# Fitting a minibinder to a flavodoxin family protein

The surface covered here belongs to a flavodoxin family protein from Sporomusaceae, and the sequence shown may be one domain of it. This surface is built from short helices and loops, mixing aromatic and aliphatic side chains with polar and charged ones. A 91-residue minibinder lies across it, mainly through its second and third helices. All structures and binding outcomes below come from computation, and none has been measured.

Target sequence: MKIIGLIGSPRQQGNTSHLVNTMLQQAAALGAETKLYQLGQLDIQPCKSCYACNTQENCTLDDDAQSILREIVAADAIVLGTPIYMWQMSGQLKLLVDRMFSFLKPDFSSKLTPGKKVALAVTQGQEAPTVFQAYFDSVGQVLDLLGFGEHRMVTAIGVYEPDDVLQQTDTLEEARALGVWLSQKSDKQSLHQAV

Starting binder: GDDDDDEEDDYIAELNEFIEELSEIKEELKKAKNEDAFEILMRLQRITDGFVAVAEYFDEDDEEFEERVEKFWELWSEILKILKEKKEKRR

Predicted complex (target, then binder):
Amino acid sequence: MKIIGLIGSPRQQGNTSHLVNTMLQQAAALGAETKLYQLGQLDIQPCKSCYACNTQENCTLDDDAQSILREIVAADAIVLGTPIYMWQMSGQLKLLVDRMFSFLKPDFSSKLTPGKKVALAVTQGQEAPTVFQAYFDSVGQVLDLLGFGEHRMVTAIGVYEPDDVLQQTDTLEEARALGVWLSQKSDKQSLHQAV
Amino acid sequence: GDDDDDEEDDYIAELNEFIEELSEIKEELKKAKNEDAFEILMRLQRITDGFVAVAEYFDEDDEEFEERVEKFWELWSEILKILKEKKEKRR
């Protein structure tokens, strides 16, 4: 199992990083190979709308995202970590997610192998108003369209200072459960059986 | 004599424009005029970002705002359903 963590936070040791690391550390304890990228430290350009990806296997824009996209294609699962800014994902993560649209072929089929999993690790201070809840549902729907077989999410609410999430025992247990899920073959049963 | 804000009317008009843009994508997909997955998703993302940015200026209790948010996400979901159906037919 190879799992890639992608953190779209400006802070290397903030609440988002703690959630993602909790997932990856649990998966690694179960034998997964893990790798972590701090997107804010990388040169990731916006999509240039060149359409080269319609005839190529991956996006061809020559920046730090290019190799990350290839690694995502090769990985069994990914973790996307983001704080909430303006009720949306971070700008750094959004740049990468836009580049992931290159995983689609013009006929809406996906270049990704079936069964890849994606976990979302979301941190926020104030809980998002109900009217914006549909935005995160839309993110999950886009990931499904891109070819990810399953997605799960953990959200830490009420985190303002670095390390606040470390006091949320239930949130950390949920992140560990997602780490277990990430280390398993594509299996729709893992979290539903626990309920 | 009303204290109505012309800026709110402008923001409502912007929400309506984003809703109309979604309606246009839906009609294009139904007529098979545009089936480039990358182009469709980039348009959807830009429209969604714009809608959410303008929606920030409204209170949750604003009835005209809430009505447009419901319409927006309904159309968004319909478009995604069409895209998923096209993906399944190609398998």

Each step edits the parent, the best design so far. Edited positions belong to the binder, and the residues they contact belong to the target.

## 1. Positions 38 and 84

What follows from F to A at position 38 and K to A at position 84? In helix 2, F38 rests against C47, Y51, C53 and F101. In helix 3, K84 hydrogen-bonds to Q141.

Predicted affinity decreases, so the parent stays. A38 reaches only Y51, A84 has no stable partner, and the binder shifts, bringing its D49 near the like-charged target D98. Either truncation could be responsible.

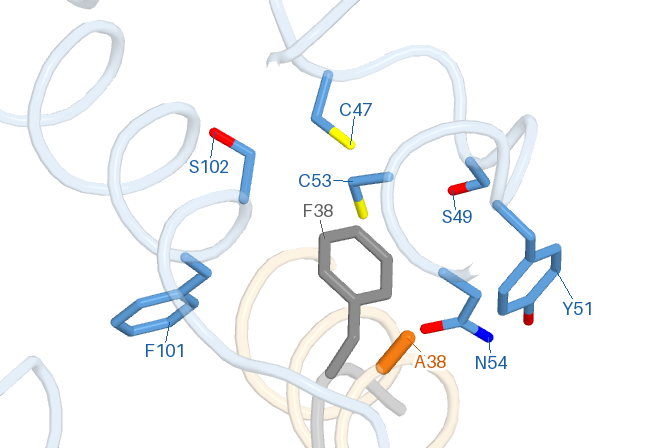
F to A at binder position 38 near target C47, Y51, C53 and F101, with the old side chain gray, the new one orange and target residues blue. Only one of the repeated predictions is pictured each time, with dashes for its possible hydrogen bonds; the text follows the consensus of the predictions, so the two can differ.

## 2. Positions 36 and 87

The loop residue D36 hydrogen-bonds to N54, while K87 in helix 3 touches F108 and bonds to the L145 backbone. How does the design fare with D to H at position 36 and K to I at position 87?

It ranks about level, and the parent is kept. H36 only grazes P106, and I87 lies against F108 and L145. Nonpolar contact may make up for the lost hydrogen bonds.

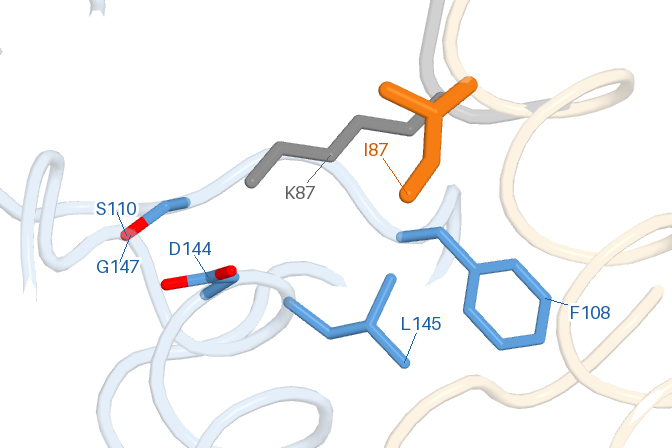
K to I at binder position 87, beside target F108 and L145.

## 3. Position 65

F65 in helix 3 leans on V131. What does F to H at position 65 do?

The variant ranks lower and is dropped. It cannot be placed on the target with confidence, so its contacts are unknown. Histidine's more polar ring is plausibly a poorer partner for valine.

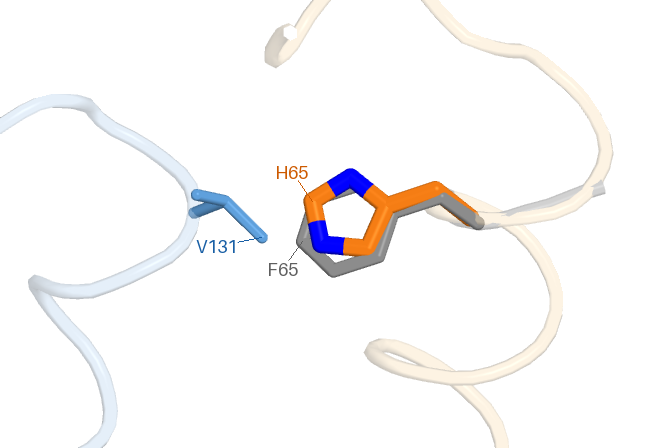
F to H at binder position 65 near target V131, with the variant overlaid on the parent's pose.

## 4. Positions 49 and 86

D49 in helix 2 forms a salt bridge with K94, and K86 in helix 3 touches F108. What comes of D to N at position 49 with K to N at position 86?

Predicted affinity decreases sharply, and the parent stands. No reliable binding arrangement emerges. Asparagine resembles aspartate in shape but lacks its charge, making the salt bridge a suspect, though the edit at 86 may contribute.

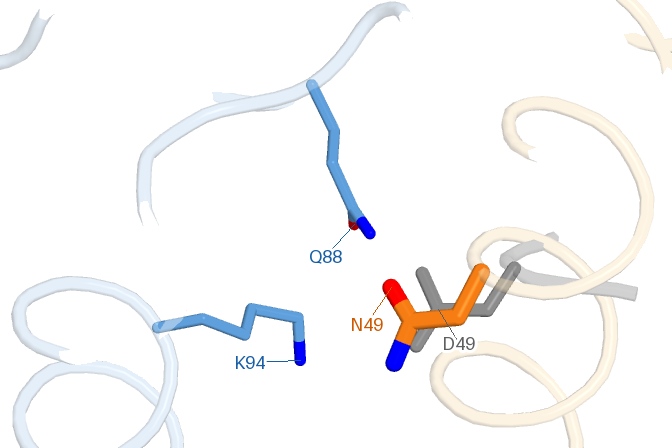
D to N at binder position 49, near target Q88 and K94.

## 5. Position 83

How does L to M at position 83 compare with the parent, whose helix 3 leucine sits against F108 and L145?

This design ranks higher and becomes the parent. M83 keeps the same partners, and its flexible, unbranched chain may fit between them more easily. Elsewhere, binder L29 gains contact with target F108, binder F38 reaches target S102, and binder K84 forms a salt bridge with target D144.

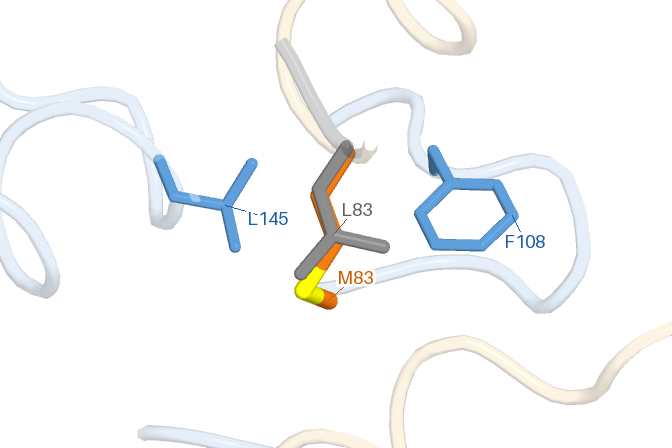
L to M at binder position 83, beside target F108 and L145.

## 6. Position 41

L41 in helix 2 meets a hydrophobic patch made of F101, L104, V142 and L145. What is the effect of L to F at position 41?

A large decrease in predicted affinity rules the edit out. F41 has the same neighbors, although binder F38 loses target S102. The ring may be awkward to accommodate, but the contacts alone do not explain so large a drop.

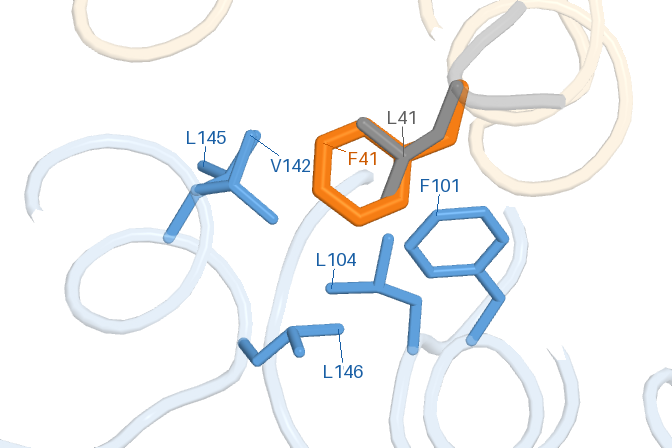
L to F at binder position 41, among target F101, L104, V142 and L145.

## 7. Position 49

The parent's D49 pairs with K94. Where does D to P at position 49 leave the design?

It ranks far lower, with no dependable placement on the target, and is discarded. Proline removes the charge and can also distort helix 2. Together with step 4, this suggests that the salt bridge helps hold the binder in place.

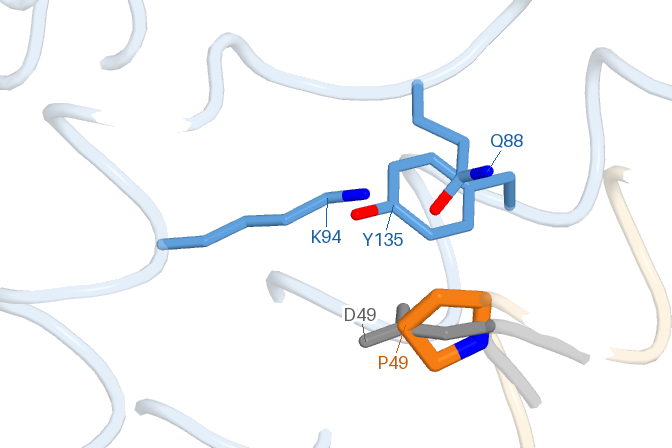
D to P at binder position 49 near target Q88, K94 and Y135, with the variant overlaid on the parent's pose.

## 8. Position 41

What about L to P at position 41, where leucine contacts F101, L104, V142 and L145?

Predicted affinity is essentially unchanged, and the parent remains. P41 keeps F101 and L104 and trades the others for F108. Binder D36 and A37 lose their hydrogen bonds to the target, while binder F38 gains N54 and P106. Near the start of a helix, proline is often less disruptive, which may allow this rearrangement.

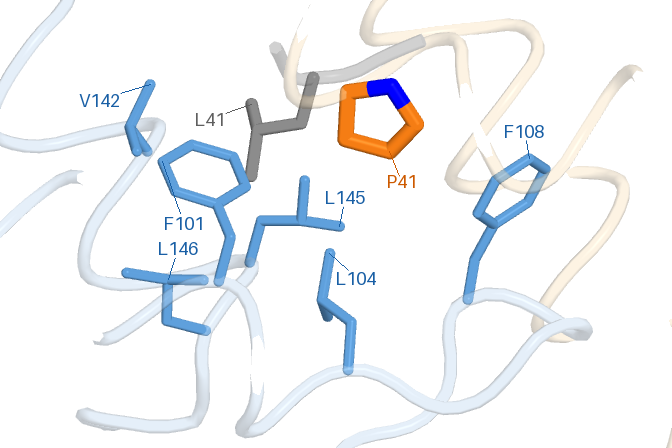
L to P at binder position 41, near target F101, L104 and F108.

## 9. Position 87

K87 lies along F108 and hydrogen-bonds to the L145 backbone. How does K to T at position 87 turn out?

The design ranks lower, so lysine stays. T87 touches F108 and bonds to its backbone but no longer reaches L145, and binder F38 loses target S102. Since the isoleucine in step 2 touches both F108 and L145, spanning them may matter more than charge.

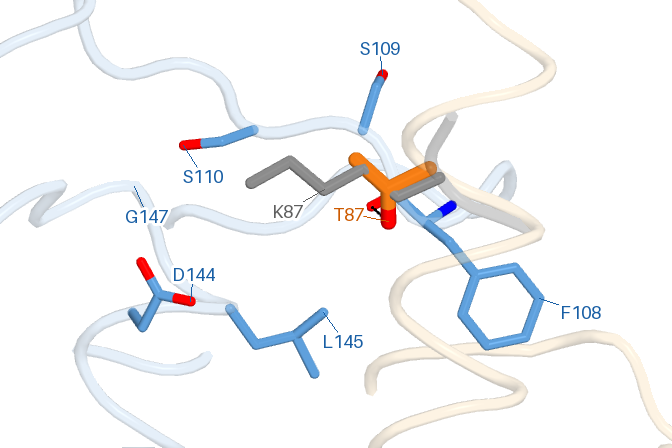
K to T at binder position 87, near target F108 and L145.

## 10. Positions 36 and 84

D36 hydrogen-bonds to N54, and K84 now pairs with D144. What happens with D to K at position 36 and K to E at position 84?

Predicted affinity decreases, and neither edit is kept. K36 only brushes P106, and E84 finds no lasting partner. Placing an acid near D144 is a likely cost, particularly as step 2 tolerates losing the N54 bond, but the two edits are not separated.

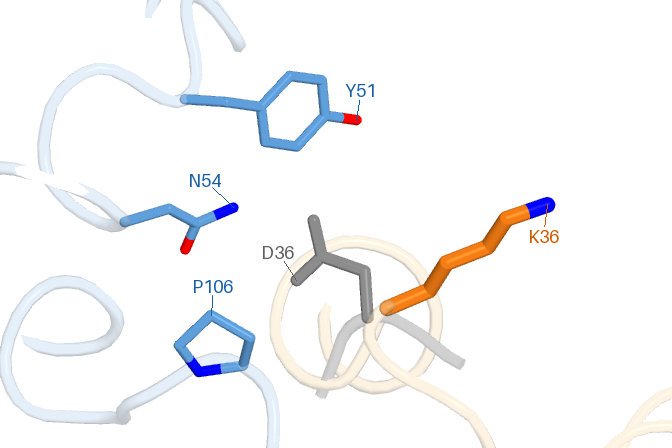
D to K at binder position 36, near target N54 and P106.

## 11. Positions 37 and 41

A37 in helix 2 touches P106 and F108 and shares a backbone hydrogen bond with P106, while L41 occupies the patch from F101 to L145. What results from A to S at position 37 and L to I at position 41?

The pair ranks much lower and is set aside. S37 retains only F108, I41 contacts F101 and F108, and binder D36 loses its bond to target N54. A polar hydroxyl or isoleucine's branching could disturb the fit. Yet step 8 loses similar contacts without penalty, so the cause is uncertain.

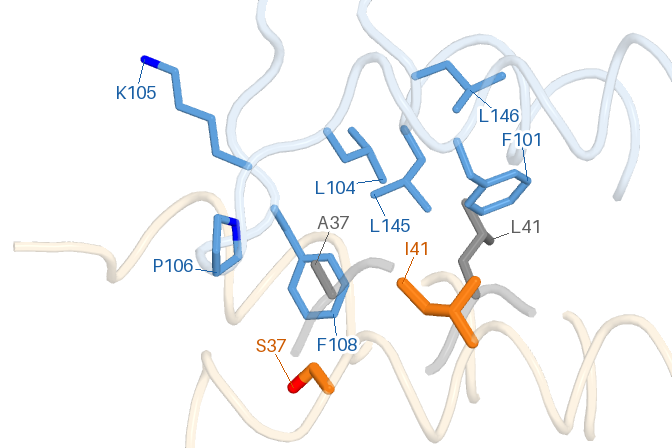
A to S at binder position 37 and L to I at position 41, near target F101, L104, P106 and F108.

## 12. Positions 38 and 73

What do F to V at position 38 and W to F at position 73 bring? F38 contacts Y51, C53, F101 and S102, and W73 in helix 3 covers A134, Y135 and S138.

Predicted affinity decreases, leaving the parent in place. V38 exchanges F101 and S102 for L104, while F73 keeps tryptophan's partners. As in step 1, a smaller residue at 38 loses F101, which hints that the ring is useful, though neither step tests it alone.

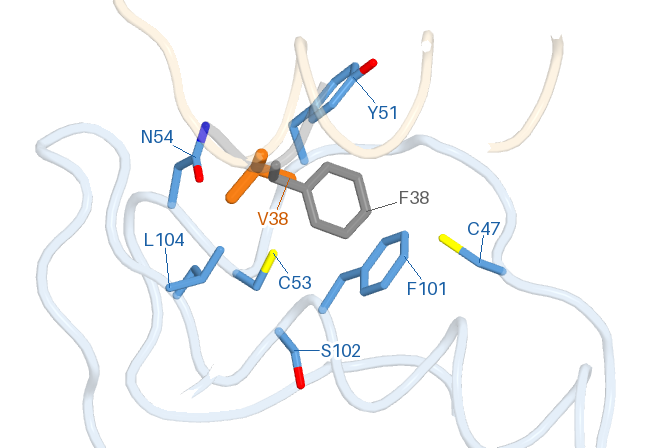
F to V at binder position 38, near target Y51, C53, F101 and L104.

## 13. Position 80

L80 in helix 3 rests on Q141 and L145. How does L to M at position 80 fare?

Predicted affinity increases, and this design is the new parent. M80 keeps both partners and adds V142. The longer side chain probably fills more of the nonpolar surface along this target helix.

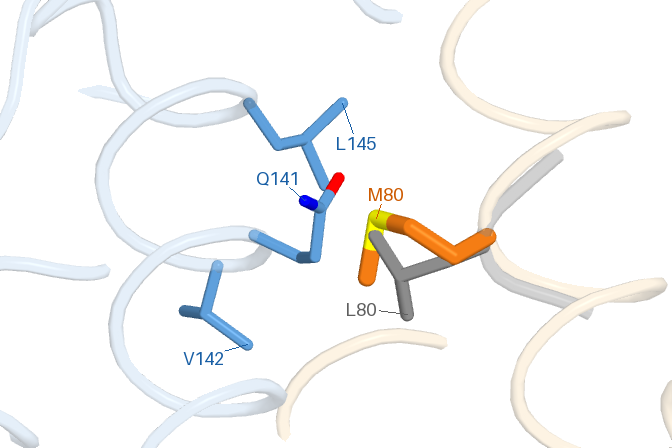
L to M at binder position 80, beside target Q141, V142 and L145.

## 14. Positions 36 and 90

D36 bonds to N54, and R90, near the end of helix 3, touches D107. What follows from D to N at position 36 and R to N at position 90?

The design ranks higher, and both edits carry forward. N36 preserves the N54 bond and adds contact with P106, while N90 hydrogen-bonds to the D107 backbone. Neutral amides may suit these loop-facing sites, although neither edit can claim the gain alone.

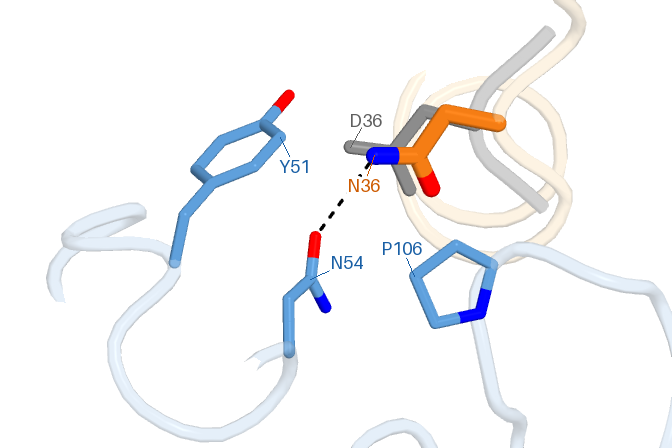
D to N at binder position 36, near target N54 and P106.

## 15. Positions 76 and 87

In helix 3, W76 covers S138, Q141 and V142, while K87 touches F108 and bonds to the backbones of D144 and L145. What is the result of W to F at position 76 with K to R at position 87?

The ranking hardly moves, so the parent stays. F76 gives up Q141, which binder S77 now hydrogen-bonds to. R87 lies against F108 and L145 and bonds to both backbones. These conservative edits seem to preserve the main interactions.

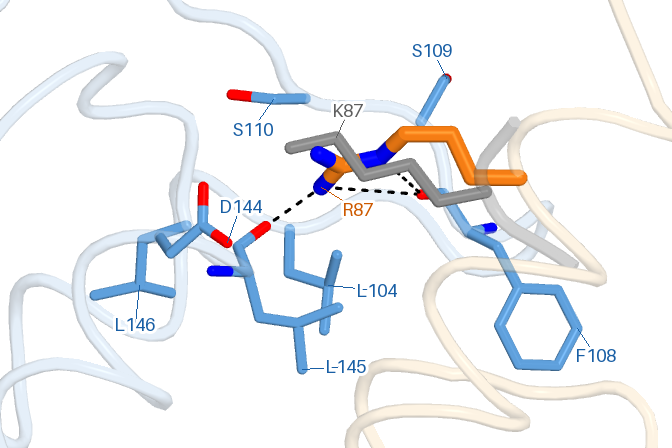
K to R at binder position 87, near target F108, D144 and L145.

## 16. Positions 37 and 56

A37 touches L104, P106 and F108 and bonds to the P106 backbone. Farther along helix 2, E56 touches M86. How do A to G at position 37 and E to Q at position 56 compare?

Predicted affinity holds roughly steady, and the parent is retained. G37 keeps only the backbone bond, while Q56 adds a bond to the M86 backbone and contact with F132. Gains at one site may offset losses at the other.

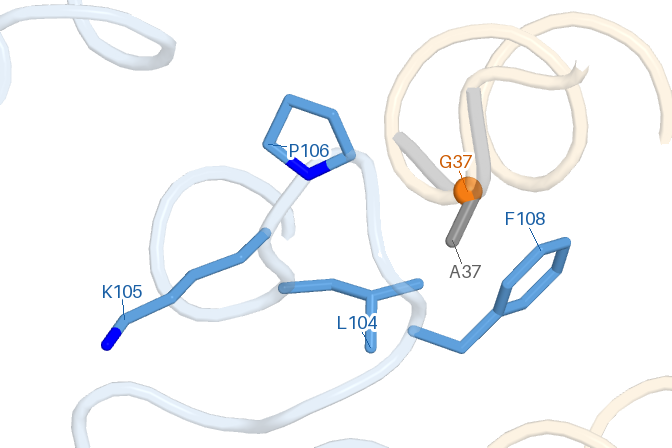
A to G at binder position 37, near target L104, P106 and F108.

## What this target wants from a binder

The best design comes from step 14 and carries L to M at positions 80 and 83, D to N at position 36 and R to N at position 90. It ranks far higher than the start, with a confidently predicted interface.

Final binder: GDDDDDEEDDYIAELNEFIEELSEIKEELKKAKNENAFEILMRLQRITDGFVAVAEYFDEDDEEFEERVEKFWELWSEIMKIMKEKKEKNR

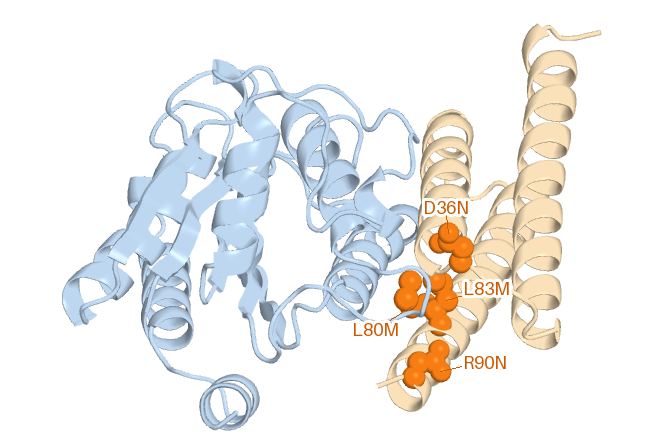
The final complex, with the target pale blue, the binder pale orange and side chains that differ from the start as orange spheres.

The predictions favor nonpolar coverage of target F101, L104, F108, V142 and L145. Methionines at binder positions 80 and 83 each help on their own. Phenylalanine appears preferable at 38, facing Y51 and F101, and at 65, facing V131. Binder W73 and W76 cover the target helix around S138, though phenylalanine at 76 is tolerated in a paired edit. At binder position 41, leucine and proline rank alike, while phenylalanine ranks far lower, as does isoleucine combined with serine at 37.

Among polar contacts, the predictions favor aspartate at binder position 49 opposite K94, lysine at 84 opposite D144, and a residue at 87 that reaches both F108 and L145. Asparagines at 36 and 90 are favored together. The changes to avoid are removing the charge at 49, histidine at 65, threonine at 87 and, less certainly, a small residue at 38 or an acid at 84.